Scientist: A methionine sits at the middle of this site on the bacterial PTS system lactose/cellobiose-specific IIA component, touched by both helices of a 66-residue minibinder.

The target is: MTEEKVQAAMMIILHAGDARAICMEALNAVAKNDFELADEKMKLASKEITKAHKIQTDAIQDEAAGEEKSEYSLLFAHAQDTLMTIMSEINLAKQIISISKTVDSRISALEAK

The starting binder is: NEEMREAIQILEAAGHALNRAAMRLIAEGKGDSPETKELLRSAWSLFDRAFGLNQELWDLEEREEQ

The predicted pose of the binder on its target:
Amino acid sequence: MTEEKVQAAMMIILHAGDARAICMEALNAVAKNDFELADEKMKLASKEITKAHKIQTDAIQDEAAGEEKSEYSLLFAHAQDTLMTIMSEINLAKQIISISKTVDSRISALEAK
Amino acid sequence: NEEMREAIQILEAAGHALNRAAMRLIAEGKGDSPETKELLRSAWSLFDRAFGLNQELWDLEEREEQ
Repeated sequence: MTEEKVQAAMMIILHAGDARAICMEALNAVAKNDFELADEKMKLASKEITKAHKIQTDAIQDEAAGEEKSEYSLLFAHAQDTLMTIMSEINLAKQIISISKTVDSRISALEAK
Repeated sequence: NEEMREAIQILEAAGHALNRAAMRLIAEGKGDSPETKELLRSAWSLFDRAFGLNQELWDLEEREEQ
């Protein structure tokens, strides 16, 4: 495992973790019915997860180019699993926000009657 | 786009399963094996496809809100 691959794995975990933290901020905003802030936070979370995805894409392309037939280390497998898990959490959060907007819209319509 | 969400979910689930299989092989001391490397690469391939579809879905839904 080269030093560069260790750094890539750590950066994947860092950016994915930041995306998760921002995603939680979006859900906290939903809890206060601030859907504009929630949408803004989800865009920021998407940017962070995109950084993690690019780091992983570059690491895979280097390996595919035959530069090294190194084993994937446990750290790298963990970084990949972390990234995939957090992306799934962000997708779920998007659906939670969509559901919350629908419920809020129905409540607003009832209150206008 | 409900079809795109379903495709994303299937790809993510398969990617997670392959990655977990690779991690089991690593725990057994087979981290250097060709099987482990193939599983990790296959898991990433599925995740990368799901990521692309998710970006497309995000763009479509954003335009629909405008």

Colleague: That is the target's M84. All the structures and binding effects we discuss are computed predictions, not measurements.

Scientist: Take I26W/D32I/D48S. Binder I26 rests on target L74, D32 lies near the like-charged E71, and D48 hydrogen-bonds to H53. Is it a gain or a loss for binding?

Colleague: A predicted loss, with no reliable pose. Losing the H53 bond may outweigh relieving the repulsion.

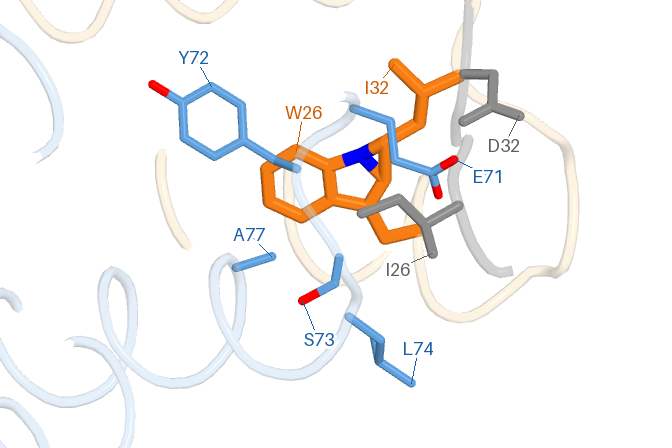
I26W/D32I overlaid on the earlier pose near target E71 and L74, with old side chains gray, new ones orange and target residues blue. These views use one predicted model apiece and draw its polar contacts as dashes; the description keeps to bonds found in a majority of the models.

Scientist: In R5P/I8V/E65R, binder R5 lies against target Q95, I8 grazes N91, and E65 is near D39. What is the expected affinity change?

Colleague: A decrease, and the placement is uncertain. Proline may disturb the first helix, masking any benefit from reversing the charge near D39.

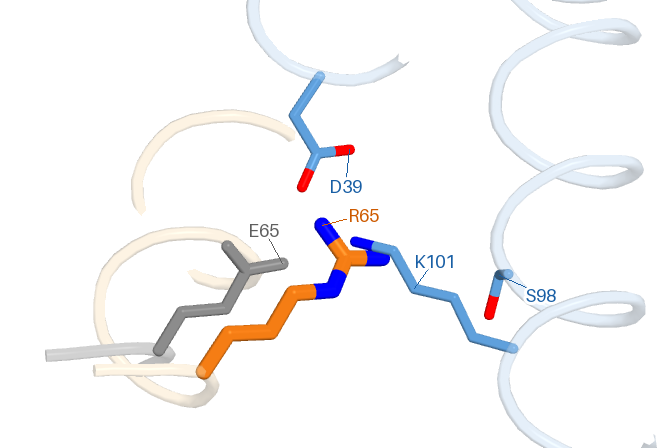
E65R beside target D39, S98 and K101.

Scientist: Binder H16 touches target M84 and T85 and bonds to M84's backbone, while loop residue G31 brushes E71 and Y72. Is H16Y/G31Y bad news?

Colleague: Yes, predicted binding suffers. There is no dependable pose, but the loop may need glycine's flexibility.

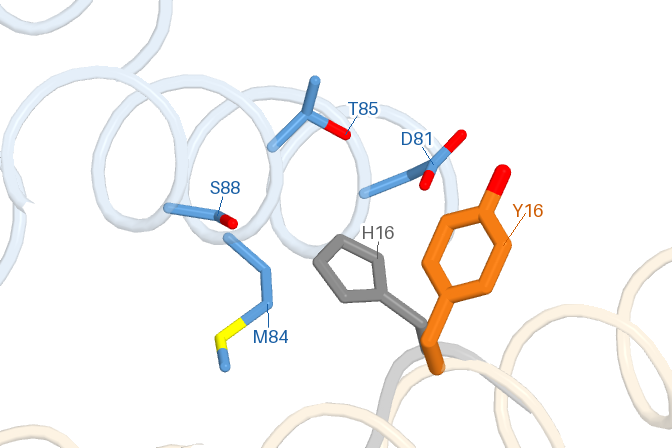
H16Y near target M84 and T85.

Scientist: Binder G15 grazes target M84, and W44 spans H53, Q56, T57, I60, Q80 and L83. Does G15A/W44Y strengthen or weaken binding?

Colleague: It is predicted to strengthen it greatly, making this variant the current lead. Y44 keeps Q56, T57 and I60 and adds a hydrogen bond to T57, while A15 still only grazes M84. Tyrosine may suit this partly polar patch, and alanine may steady the helix, but their effects aren't separated.

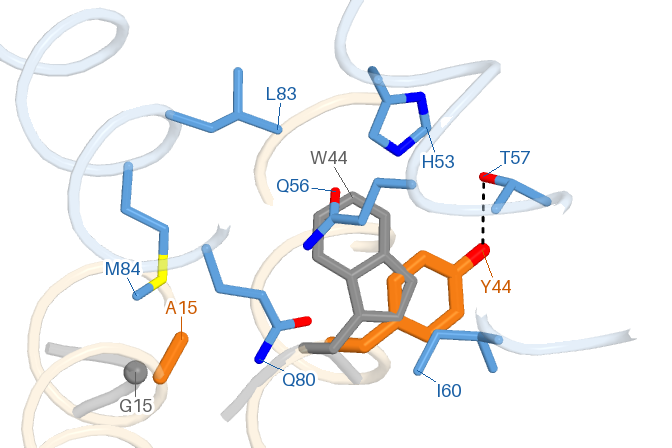
G15A/W44Y with target Q56, T57, I60 and M84.

Scientist: Binder I8 brushes target N91, W58 covers M42, S46 and K94, and E61 forms a salt bridge with K94. Is I8E/W58Q/E61R likely to be stickier?

Colleague: No, it is predicted to be less sticky. E8 bonds to N91 and Q58 to K94, but R61 finds no steady partner. The new bonds probably can't repay the lost ring packing and salt bridge.

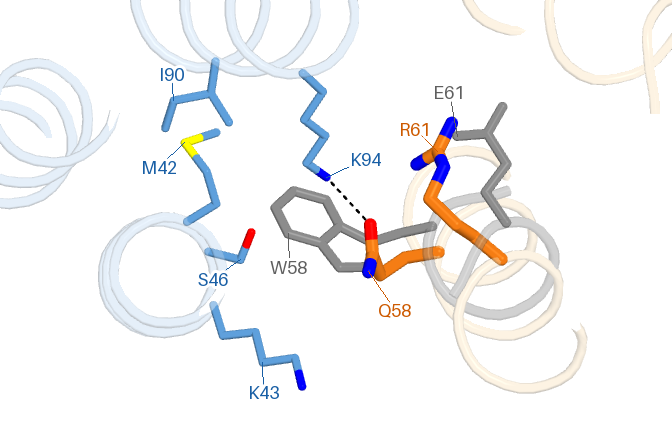
W58Q/E61R near target M42, S46 and K94.

Scientist: Binder N19 bonds to target Q80 and A77's backbone, F47 contacts H53, L83, M84 and M87, and E65 pairs with K101. Is N19L/F47T/E65Y a gain or a loss?

Colleague: A large predicted loss, without a trustworthy pose. Leucine can't make asparagine's side-chain bonds, and threonine is probably too small for that hydrophobic patch.

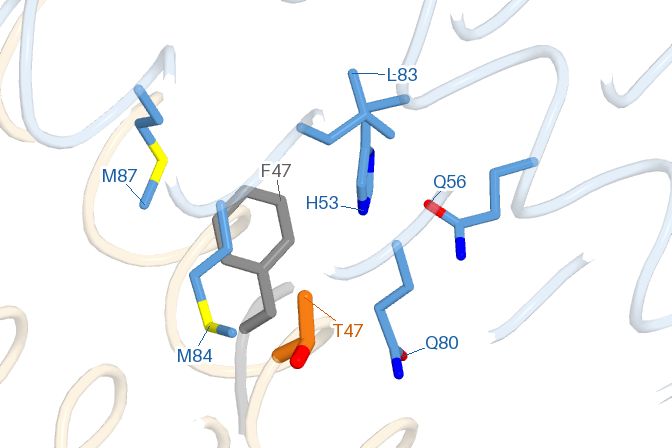
F47T among target H53, L83, M84 and M87.

Scientist: Binder H16 now only skims target D81, M84 and T85, A43 grazes Q80, and E61 pairs with K94. What affinity change is expected for H16K/A43H/E61D?

Colleague: A steep decrease. The placement is unresolved, though histidine may crowd Q80 and the shorter aspartate may miss K94.

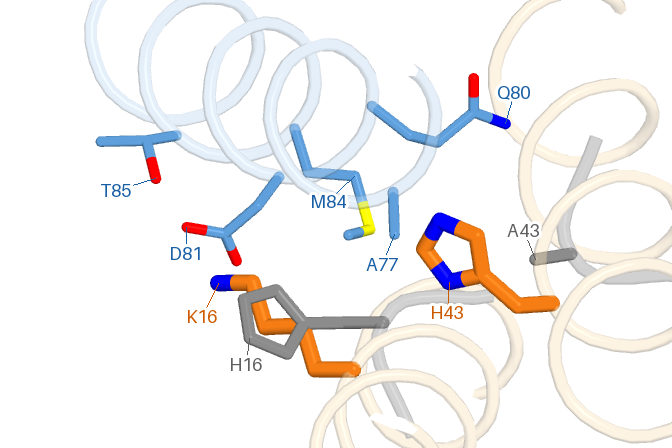
H16K/A43H near target Q80, D81 and M84.

Scientist: H16F/M23K/E62D replaces that same histidine, plus binder M23, which brushes target A77 and D81, and E62, which pairs with K43. Bad news?

Colleague: No, good news: predicted binding rises, and this becomes the current lead. F16 settles against M84 and T85, while K23 touches A77 and forms a salt bridge with D81. Together these seem to outweigh D62 losing K43.

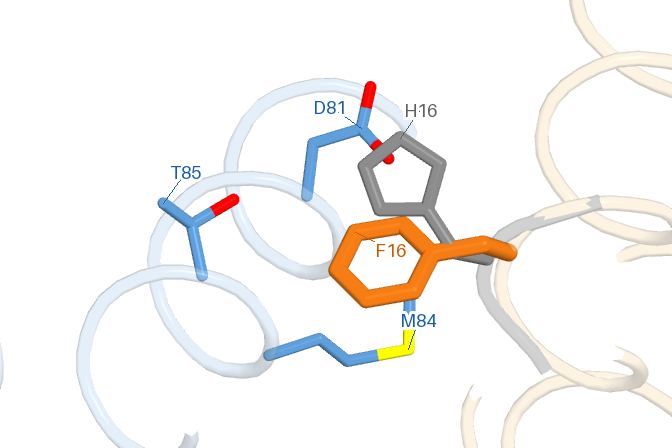
H16F beside target D81, M84 and T85.

Scientist: Binder S45 has no steady contact, N54 touches target M87 and bonds to N91, and Q55 grazes T50. Does S45V/N54S/Q55M strengthen or weaken binding?

Colleague: It is predicted to strengthen it, so all three carry forward. V45 has no steady partner, S54 keeps the N91 bond, and M55 lightly touches S46, I49, T50 and M87. Binder W58 gains packing and a hydrogen bond with N91, perhaps because serine leaves it room.

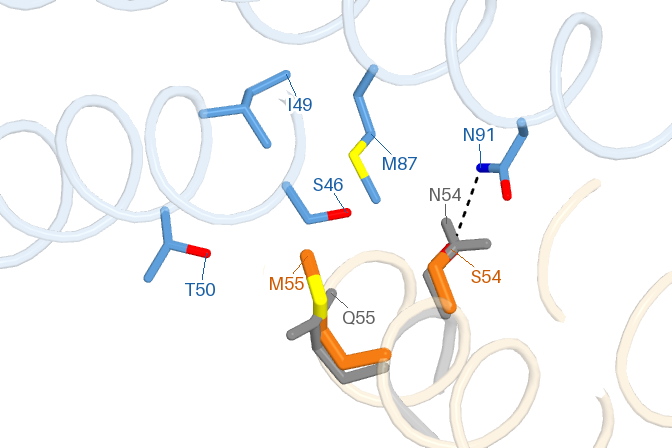
N54S/Q55M with target T50, M87 and N91.

Scientist: Binder L40 lies against target S73, F76 and A77, D48 bonds to H53, and M55 makes those light contacts. Is L40T/D48A/M55F likely to be stickier?

Colleague: No, less sticky in the prediction. T40 touches Y72 and F76, A48 hardly reaches H53, and F55 rests on S46 and M87. Losing the H53 bond and position 40's backbone bond to target Q80 may cost more than the new packing returns.

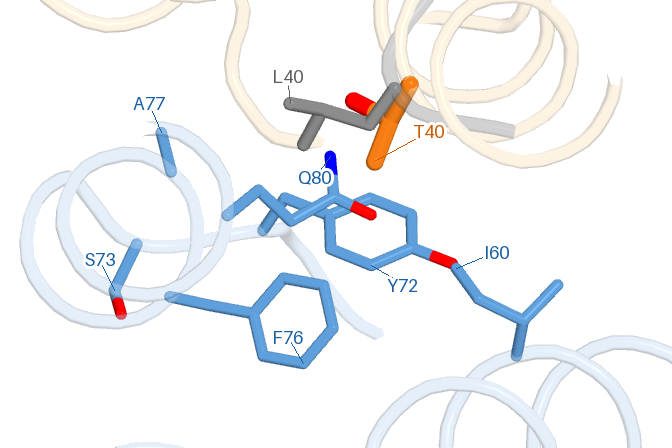
L40T near target Y72, F76, A77 and Q80.

Scientist: Binder E12 skims target M87, S88 and N91, A43 grazes Q80, and Y44 covers Q56, T57 and I60. What is the expected affinity change for E12D/A43K/Y44E?

Colleague: A large decrease. D12 brushes S88, K43 reaches M84, and E44 touches I60 and bonds to Q80. Binder N19 trades its A77 and Q80 bonds for one to D81. That rearrangement and the missing ring are plausible causes.

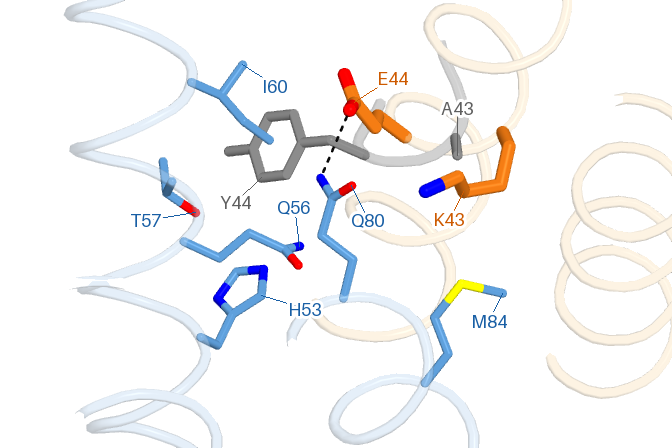
A43K/Y44E with target T57, I60, Q80 and M84.

Scientist: Binder R5 touches target Q95, N19 bonds to A77 and Q80, and F51 covers I49, T50, H53 and M87. Is R5L/N19S/F51M bad news?

Colleague: Yes, predicted binding suffers badly, and no clear pose emerges. Serine may be too short to bridge both partners, and flexible methionine may poorly replace a flat ring.

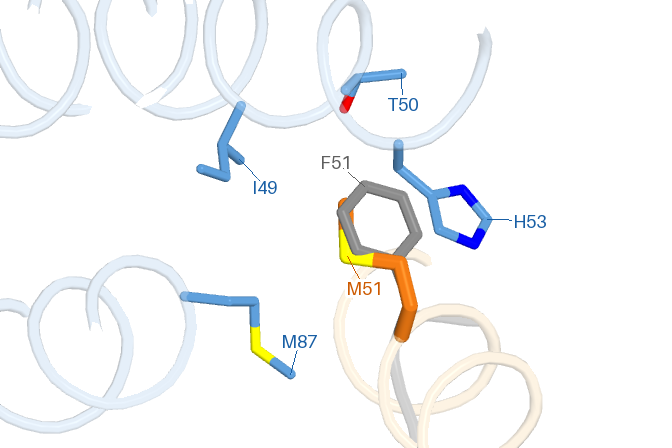
F51M among target I49, T50, H53 and M87.

Scientist: N19D/K23Q/F51I changes two of those residues, plus binder K23, the partner of target D81. Stronger or weaker?

Colleague: Predicted to be much weaker, with no reliable placement. Adding a negative charge near D81 while removing a positive one is probably unfavorable, and isoleucine offers less surface than phenylalanine.

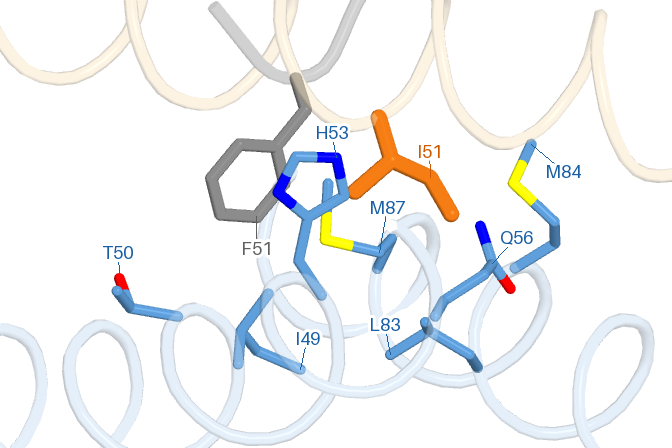
F51I near target I49, T50, H53 and M87.

Scientist: N19W/Y44H/F47T replaces the binder's partners for target Q80, T57 and L83, respectively. Is it likely to be stickier?

Colleague: No, it is predicted to be far less sticky, and its pose is uncertain. Tryptophan may overfill asparagine's space while the two smaller residues give up packing.

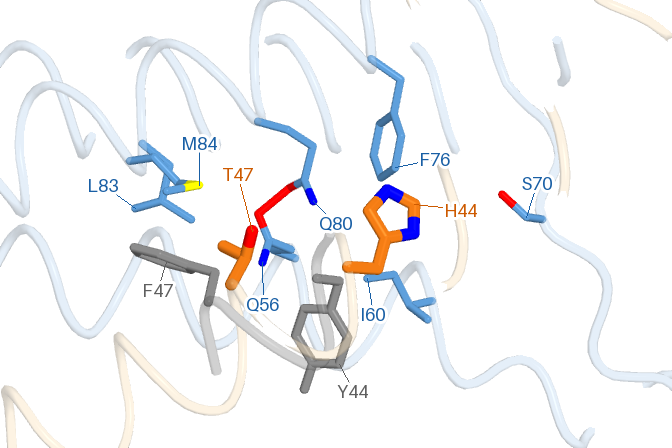
Y44H/F47T with target Q56, I60, L83 and M84.

Scientist: Binder I26 rests on target S73 and L74, R41 on I60, and F51 on the patch around I49. Is I26R/R41P/F51V a gain or a loss?

Colleague: A heavy predicted loss, with no dependable contacts to inspect. Proline could kink the second helix, and the other substitutions both remove hydrophobic surface.

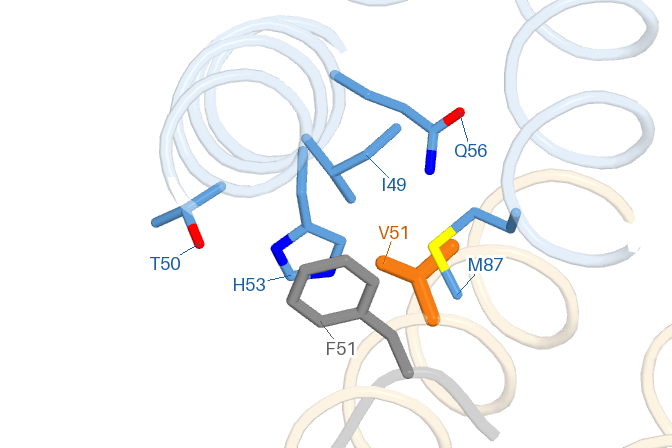
F51V beside target I49, T50, H53 and M87.

Scientist: F16H/S54N/M55Q restores three starting residues. Binder F16 touches target M84 and T85, S54 bonds to N91, and M55 skims the area around T50. What affinity change is expected?

Colleague: A decrease. H16 and N54 keep those partners and Q55 grazes T50, so their own contacts explain little. However, binder W58 loses N91, which fits the idea that serine leaves it room.

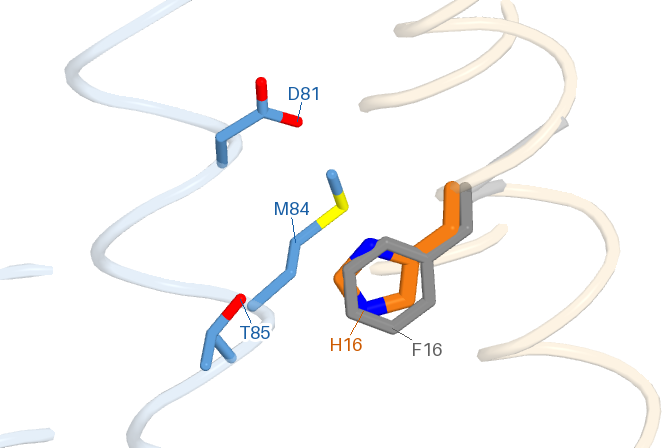
F16H near target D81, M84 and T85.

Scientist: Binder D32 brushes target E68 and S70, L40 covers S73, F76 and A77, and Y44 bonds to T57. Is D32N/L40F/Y44W bad news?

Colleague: Yes, predicted binding drops sharply. N32 touches E71, F40 meets Y72 and A77, and W44 regains its broad footprint without the T57 bond. Binder K37, R41 and F47 each lose some packing, suggesting that the larger rings displace their neighbors.

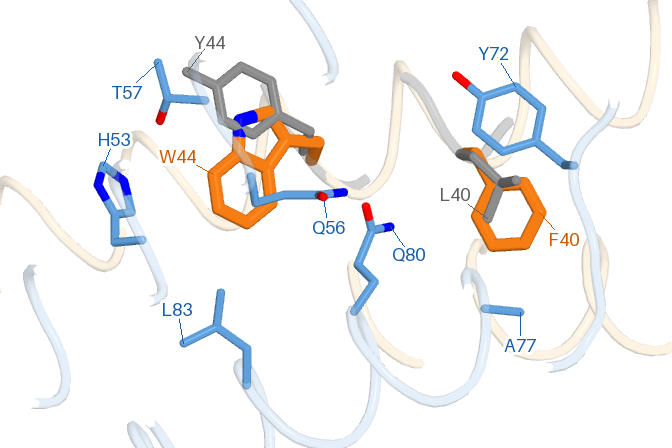
L40F/Y44W with target T57, Y72, A77 and Q80.

Scientist: Which design comes out best overall?

Colleague: The one carrying G15A/W44Y, H16F/M23K/E62D and S45V/N54S/Q55M. It is predicted to bind far better than the start, with a confidently modelled interface.

Its sequence is: NEEMREAIQILEAAAFALNRAAKRLIAEGKGDSPETKELLRSAYVLFDRAFGLSMELWDLEDREEQ

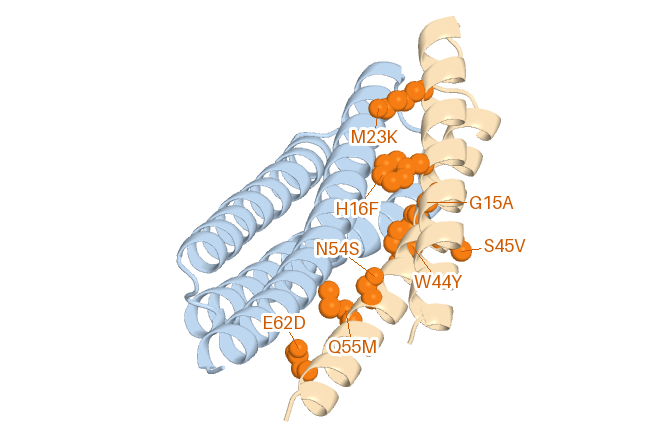
The final complex, with the target pale blue, the binder pale orange and side chains that differ from the start as orange spheres.

Scientist: So what does this target want from a binder?

Colleague: The substitutions came in groups, so individual preferences are inferences. The predictions favor phenylalanines at binder positions 16, 47 and 51 around target M84 and M87, leucine at 40 against F76 and A77, and tyrosine at 44, which both packs and bonds to T57.

Around that core they favor matched polar partners: binder N19 for target Q80 and the A77 backbone, K23 for D81, and D48 for H53. A small serine at 54 and tryptophan at 58 share target N91.

They disfavor variants that remove the rings at 47 or 51, replace N19, put large residues at 43, enlarge 40 and 44 together, or introduce proline into either helix.